Substitutions in a nanobody directed at a Hymenobacter rhodanese-like protein

The target was a rhodanese-like domain-containing protein from Hymenobacter, possibly a single domain of it. The site combined hydrophobic strand residues with neighboring loops and helices bearing polar and charged side chains.

Target sequence: MVVLDVRTPEEFSTGHLRGAQNLNFRDPNFPSLLAGLDTTKTYVLYCASGNRSGKASVLMQEKGFRKLVNAGAYKDLKAAGVKTE

Starting nanobody: QVQLVESGGGLAKPGGSLRLSCVATGTSFILFSPGWYRQAPGKDRELVAEISSRRRTYYADSVKGRFTISRDDAKNAVYLQMSDLKSEDTAVYYCNINMIGLEELRLREYVYWGQGTRVTVSS

The two are predicted to dock like this:
Amino acid sequence: MVVLDVRTPEEFSTGHLRGAQNLNFRDPNFPSLLAGLDTTKTYVLYCASGNRSGKASVLMQEKGFRKLVNAGAYKDLKAAGVKTE
Amino acid sequence: QVQLVESGGGLAKPGGSLRLSCVATGTSFILFSPGWYRQAPGKDRELVAEISSRRRTYYADSVKGRFTISRDDAKNAVYLQMSDLKSEDTAVYYCNINMIGLEELRLREYVYWGQGTRVTVSS
């Protein structure tokens, strides 16, 4: 399982879920960056509001990723008790 | 703790139909893509069908057009309607749920399997 924070590096640096990998959805190369990922793993995506993570999950599904979870907004996950750093 | 209860298996004749049911307690399907797997004697367990929380479906080529997966989130249930059954469909069928939960302040993936329900297709 991989937790993807699809926010900008600036947003990520101000606080993120512990152990999350940053993969910036707004990066023009985002589709190419997906080619380095194992399509058989489970990916849990989040962003600031859930909008970018929703769009990222649709694109990843089109590229053959099958186990995708849009976990929504960082602030809601933090409020639910997920550890941050 | 999540428990999966499967039902609906049994004996069918070629061309017949069965409907498998899987009911989950202690979890929600909103964060999971529940699925059905099967294992025939002497073979590896294989994916049969999967349905996402956005209700996108995936089927093994061997069952496309004959089997239909569906979900009922109000009942925490997932179903496999099997039609035009063939002897090759004989197997133990397993419901599978991948759940994302919170443990020790961390997101964790949990995998739950049903106990299995036998489907036998013979004349």

All structures and binding effects were predicted rather than measured, and may be mistaken. Numbering is sequential along each chain, not by an antibody scheme. Every substitution was in the nanobody, and each variant was made from and compared with the incumbent, the best design up to that point.

1. E50V/L105E/R108M strongly reduced predicted binding, and the starting design remained the incumbent. E50 in CDR2 had formed a salt bridge with target R66, which valine cannot make. In CDR3, L105 had lain against target K83 and shared a backbone hydrogen bond with it, while R108 only grazed target M1. The variant could not be placed reliably, so loss of the charge pair was only a plausible cause.

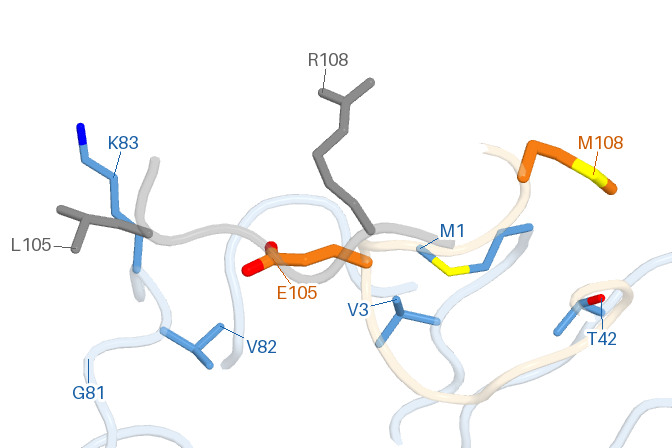
L105E/R108M overlaid on the earlier pose near target M1, V82 and K83, with old side chains gray, new ones orange and target residues blue. These views use one predicted model apiece and draw its polar contacts as dashes; some don't hold up in repeat predictions, and the text doesn't count them.

2. R56S/I100V/E109I was predicted to be harmful and was dropped. R56 in CDR2 had rested on target Q61. In CDR3, I100 had covered target V44 and V69, and E109 had met target M1 and hydrogen-bonded to target T42. No dependable pose emerged, but the isoleucine side chain could not have kept that bond.

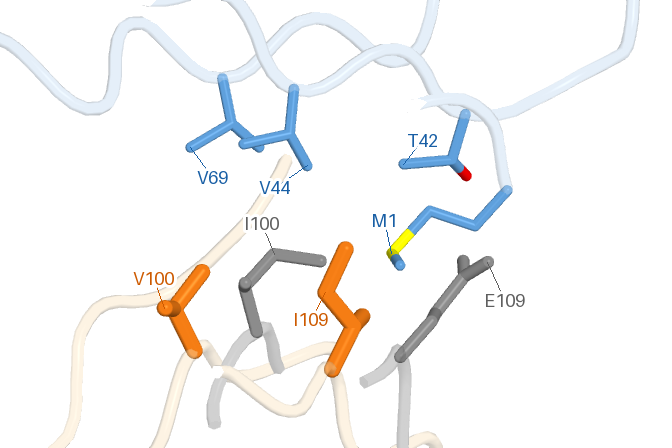
E109I/I100V overlaid on the earlier pose, with target M1, T42, V44 and V69.

3. Y58R/L102K was much less likely to bind, by the model, and was discarded. Y58 in CDR2 had leaned on target R66, and L102 in CDR3 on target G81 and V82. The new pose was uncertain, but positive charges beside an arginine and on a nonpolar patch may both have been unfavorable.

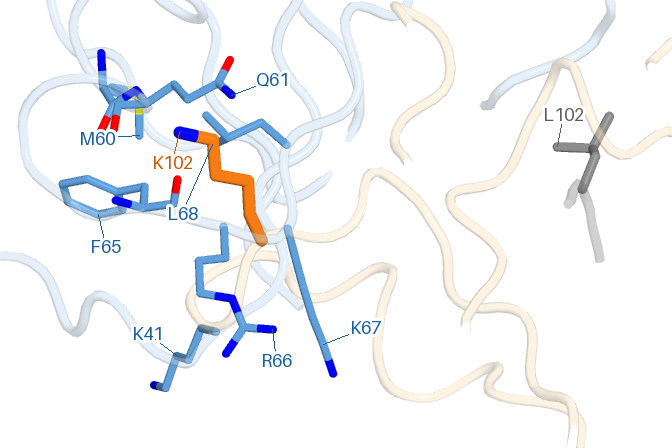
L102K overlaid on the earlier pose, with target Q61, F65, R66 and K67 among the residues drawn.

4. L102I/R106F improved predicted binding and became the incumbent. I102 kept the contact with target V82 and traded target G81 for A80. R106 in CDR3 had lacked a steady partner, whereas F106 lay against target R18, and L107 additionally reached target V3. An aromatic ring can stack on an arginine where another positive charge would be repelled, although neither substitution was tested alone.

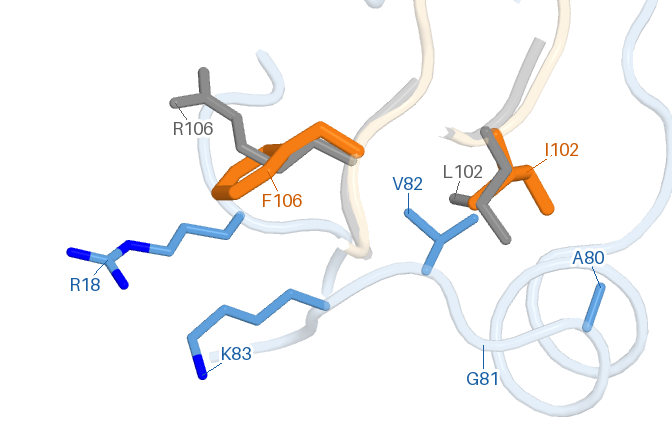
L102I/R106F with target R18, A80, G81, V82 and K83.

5. The predicted effect of I30L/N98P/L105I/L107I was strongly negative, and the incumbent stood. I30 in CDR1 had touched target V69 and A71. In CDR3, N98 had brushed target K67, L105 had engaged target K83, and L107 had touched target V3 and V82. With no trustworthy pose, the cause remained open; proline or altered side-chain branching may have distorted CDR3.

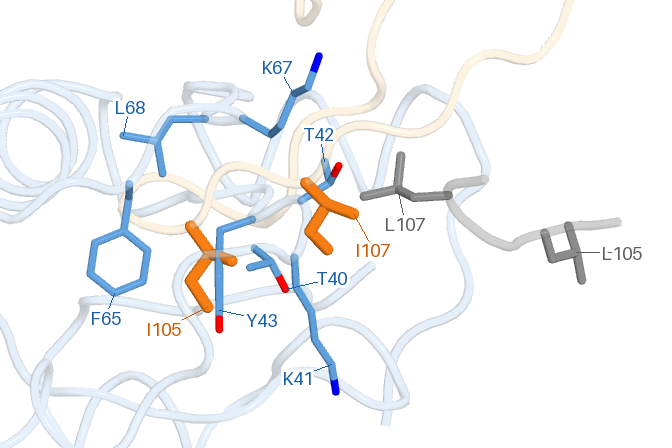
L107I/L105I overlaid on the earlier pose, with target K41, T42, Y43 and K67 among the residues drawn.

6. F32S/S53Y/V111D reduced predicted binding and was not kept. F32 in CDR1 had spanned target T42, K67 and V69. S53 in CDR2 had only skimmed target L68 and N70, and V111 in CDR3 had no consistent contact. The variant's placement was unreliable, leaving lost contacts indistinguishable from effects on the nanobody's own shape.

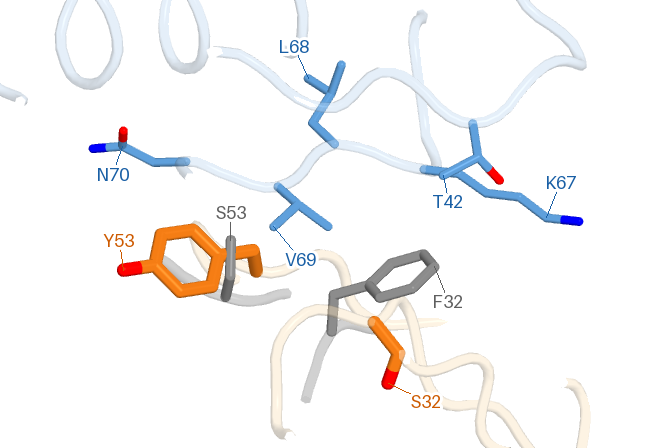
F32S/S53Y with target T42, K67, L68, V69 and N70.

7. F32G/S53K/R56K was predicted to be very harmful and was rejected. Glycine removed the ring that had met target T42, K67 and V69. The lysines replaced residues making only light contact, S53 with target L68 and N70, and R56 with target Q61. No clear binding mode remained to explain the loss.

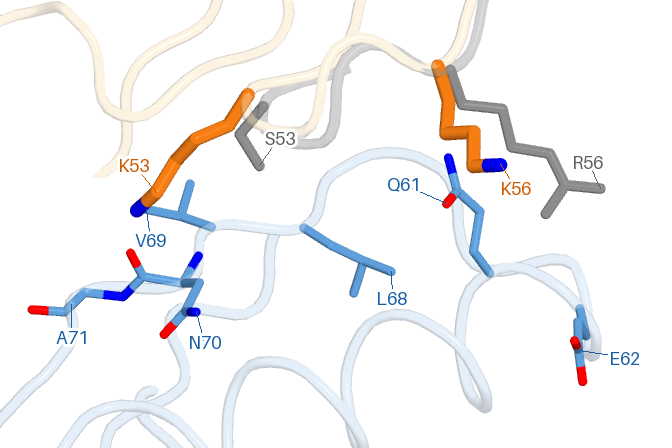
R56K/S53K overlaid on the earlier pose, with target Q61, E62, L68 and N70.

8. With F32Y/S53Y/E109K, predicted binding was greatly reduced, and the incumbent was retained. Position 32 stayed aromatic, and position 53 again received tyrosine. E109K reversed the charge of the side chain that had hydrogen-bonded to target T42. Losing that acceptor may have mattered, but the pose was too uncertain to tell.

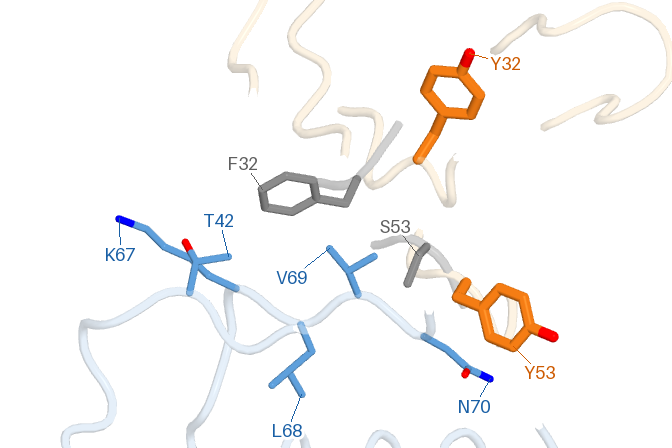
F32Y/S53Y with target T42, K67, L68, V69 and N70.

9. E50T/L107I was far less likely to bind, by the model, and was set aside. Threonine could not preserve the salt bridge to target R66, and isoleucine reshaped the side chain that had met target V3 and V82. No reliable pose was found. Both E50 replacements had now accompanied large losses, but so had both uses of L107I.

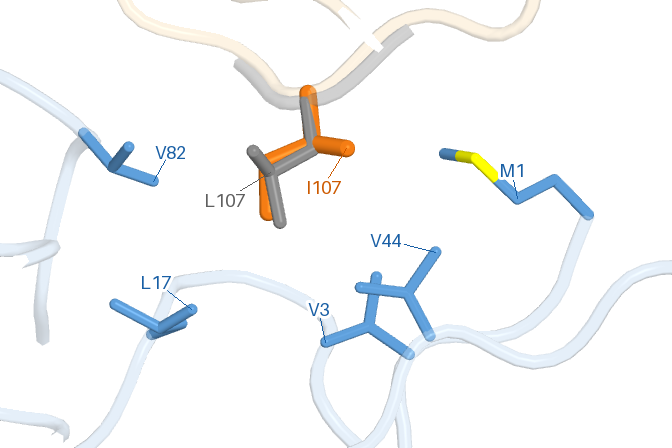
L107I with target M1, V3, L17, V44 and V82.

10. R56G/I102S had a large negative predicted effect and was abandoned. R56 had made only slight contact with target Q61, while I102 had covered target A80 and V82. The variant could not be positioned with confidence. As with lysine in variant 3, a polar residue at 102 probably suited this nonpolar patch poorly.

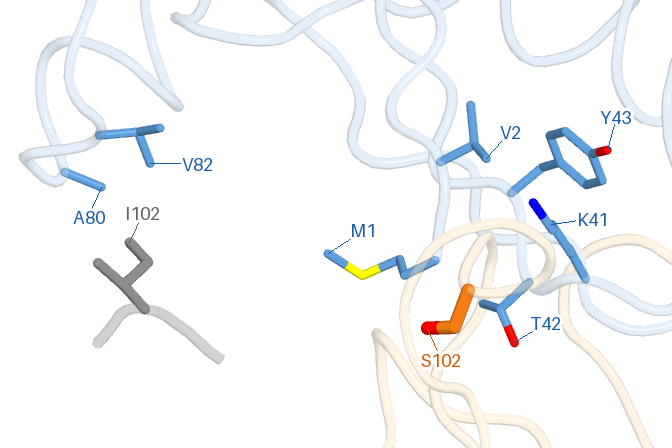
I102S overlaid on the earlier pose, with target M1, T42, A80 and V82 among the residues drawn.

11. S33L/R54L/L105G was predicted to be helpful and became the incumbent. In CDR1, position 33 exchanged a hydrogen bond to the backbone of target R66 for contact with target K67. In CDR2, R54 had touched target V58, whereas L54 also met target S57 and Q61, perhaps fitting that helix more snugly. G105 retained the backbone hydrogen bond to target K83, which needs no side chain. F106 gained contact with target K83, while I30 lost target A71.

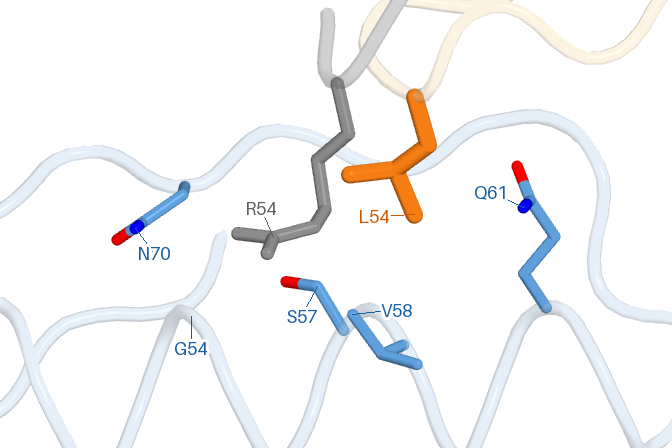
R54L with target S57, V58 and Q61.

12. Y58W/I100W/R108Y left predicted binding essentially unchanged and was not adopted. W58 lost a faint contact with target R66, W100 kept target V69 but exchanged target V44 for A71, and Y108 still only grazed target M1. L33 gained target R66. However, S53 lost a hydrogen bond to the backbone of target L68, I102 lost target A80, and L107 lost target V82. The larger rings seemed to rearrange contacts without net benefit.

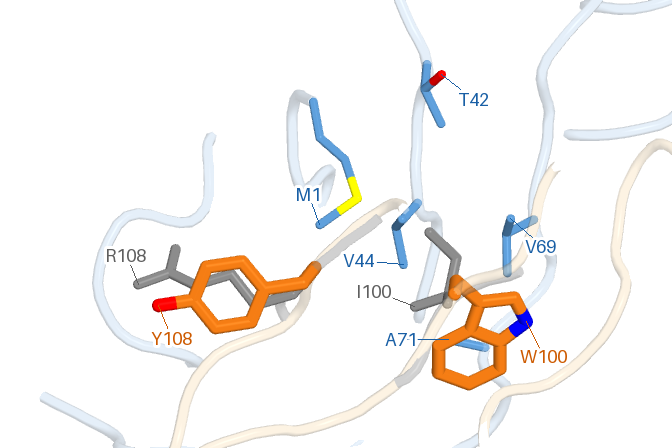
I100W/R108Y with target M1, V44, V69 and A71.

13. The predicted effect of F32A/S52T/E104G was positive, and it became the incumbent. A32 gave up the ring's contacts with target T42, K67 and V69, only brushing target R66, L68 and V69. T52 in CDR2 preserved the hydrogen bond to target Q61, and G104 in CDR3 stayed marginally in touch with target K83. E109 gained target M1, and I102 lost target A80. These contacts did not explain the gain, but the F32 ring was evidently dispensable in this combination.

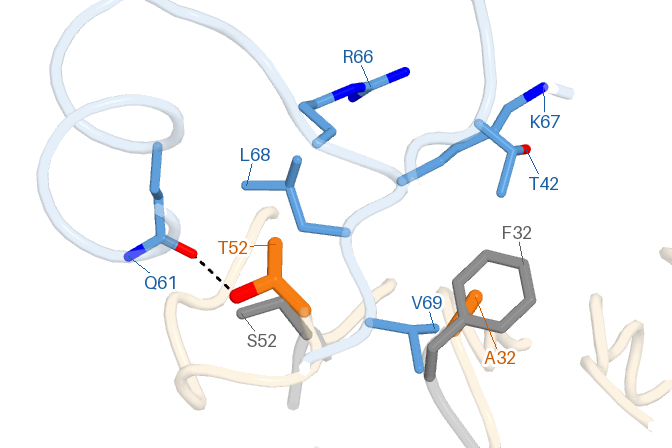
F32A/S52T with target T42, Q61, R66, K67 and V69.

14. S53Y/I100V/L107F/E109D was more likely to bind, by the model, and became the incumbent. Y53 lay along target L68, V69 and N70, and hydrogen-bonded to the backbone of N70 instead of L68. L107 had touched only target V3, whereas F107 reached target M1, V3, V44, A71 and L77, apparently filling a hydrophobic hollow. The shorter V100 and D109 kept their predecessors' contacts, and N98 gained a hydrogen bond to target T42. S53Y and I100V had both appeared in losing variants, so their effects probably depended on, or were masked by, other substitutions.

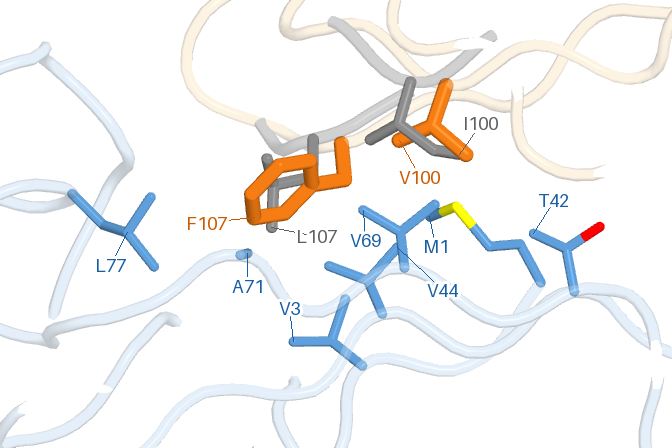
L107F/I100V with target M1, V3, V44, V69, A71 and L77.

15. I30G/A32T/R56G/F107W reduced predicted binding and was dropped. W107 met the same target residues as phenylalanine, and T32 reached target K67. However, G30 lost target V69, and G56 scarcely reached target Q61. T52 also lay less closely on target Q61, N98 lost its bond to target T42, and V100 lost target V44. The glycines may have removed useful support, or tryptophan may have displaced its neighbors.

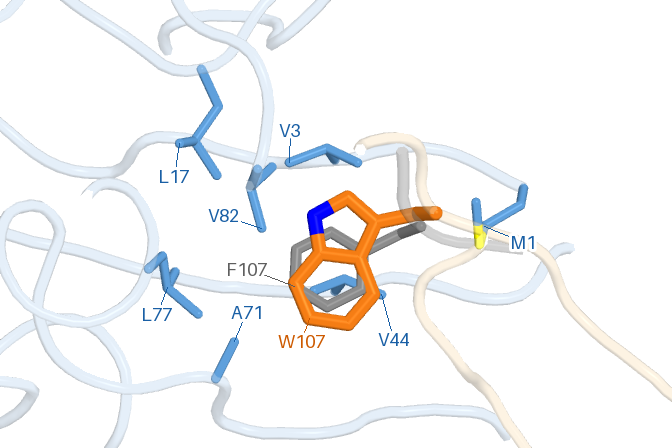
F107W with target M1, V3, V44, A71 and L77.

16. L33R/T52L/Y53L was predicted to be strongly harmful and was discarded. R33 still met target K67, bringing like charges together. L52 touched target Q61 and R66 but lacked threonine's hydrogen bond. L53 kept target L68 and bonded through its backbone to target Q61, but gave up target V69 and N70. I30 lost target V69, and L54 lost target S57 and Q61. New contacts of V100 with target M1 and F107 with target L17 apparently did not compensate.

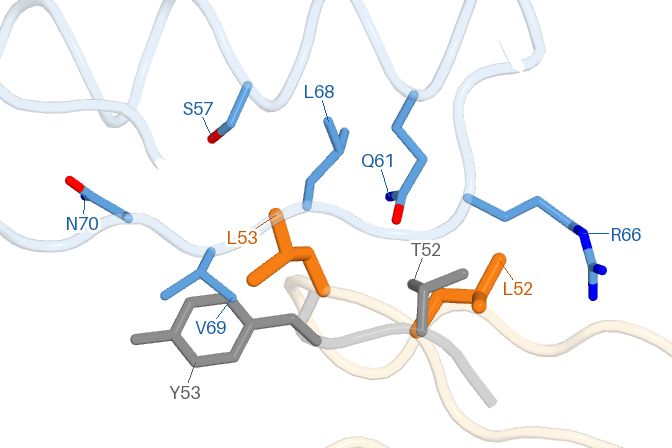
Y53L/T52L with target Q61, R66, L68, V69 and N70.

17. Predicted binding was sharply reduced by L54V/F107S, and the incumbent stayed. Valine shortened the side chain lying on target S57, V58 and Q61, while serine replaced the ring in the hollow around target V3 and V44. No credible pose resulted. Emptying the hollow seemed the likelier cause, though it was not tested separately.

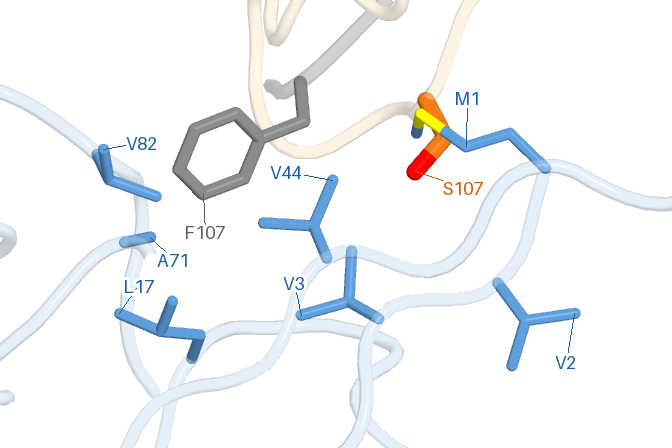
F107S overlaid on the earlier pose, with target M1, V3, V44 and A71.

18. P34A/N98L was predicted to be harmless, but offered no clear gain and was not kept. Position 34 in CDR1 had no steady target contact either way. L98 replaced the hydrogen bond to target T42 with contact against target K67. R56 gained a hydrogen bond to the backbone of target Q61, while T52 lay less closely on that residue. These exchanges appeared to balance.

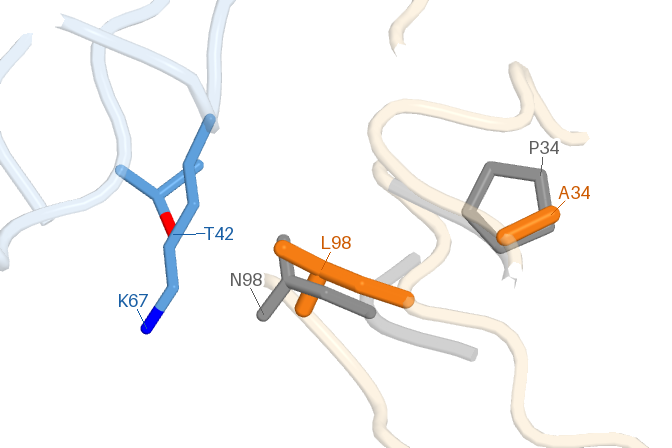
N98L/P34A with target T42 and K67.

19. L54I/I102L/F106A/R108T had a negative predicted effect and was rejected. I54 kept target V58 and Q61 but lost S57, and A106 forfeited the ring's contacts with target R18 and K83. L102 still met target V82, and T108 still grazed target M1. N98 gained target K67, while F107 lost target L77. Reduced coverage at 54 and 106 was the most plausible explanation.

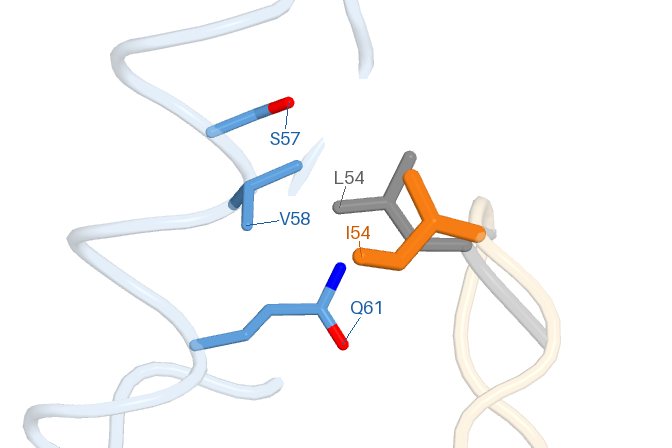
L54I with target S57, V58 and Q61.

The best design overall was variant 14, which accumulated the substitutions of variants 4, 11, 13 and 14. Its predicted binding was greatly improved over the start, and its interface was modelled with confidence.

Final nanobody: QVQLVESGGGLAKPGGSLRLSCVATGTSFILALPGWYRQAPGKDRELVAEITYLRRTYYADSVKGRFTISRDDAKNAVYLQMSDLKSEDTAVYYCNINMVGIEGGFFRDYVYWGQGTRVTVSS

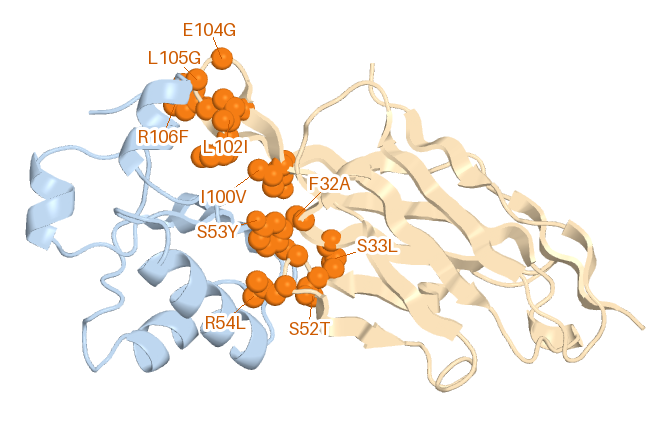
The final complex, with the target pale blue, the nanobody pale orange and side chains that differ from the start as orange spheres.

Because substitutions were always combined, preferences at single positions remained inferences. The predictions favored a hydrophobic center, with F107 in the hollow formed by target M1, V3, V44, A71 and L77, and aliphatic residues at 30, 100 and 102 against target V69, V44 and V82. Around it, they favored Y53 along target L68 to N70, L54 on the helix at target V58, L33 against target K67, and F106 against target R18 and K83.

The favored polar contacts were E50 paired with target R66, a hydroxyl at 52 for target Q61, and an acidic residue at 109 for target T42. Small residues sufficed at 32, 104 and 105, the last bonding to target K83 through its backbone. The predictions argued against removing the acid at 50 or 109, placing polar residues at 102 or 107, stripping the ring from 106, and adding positive charge beside target R66 or K67.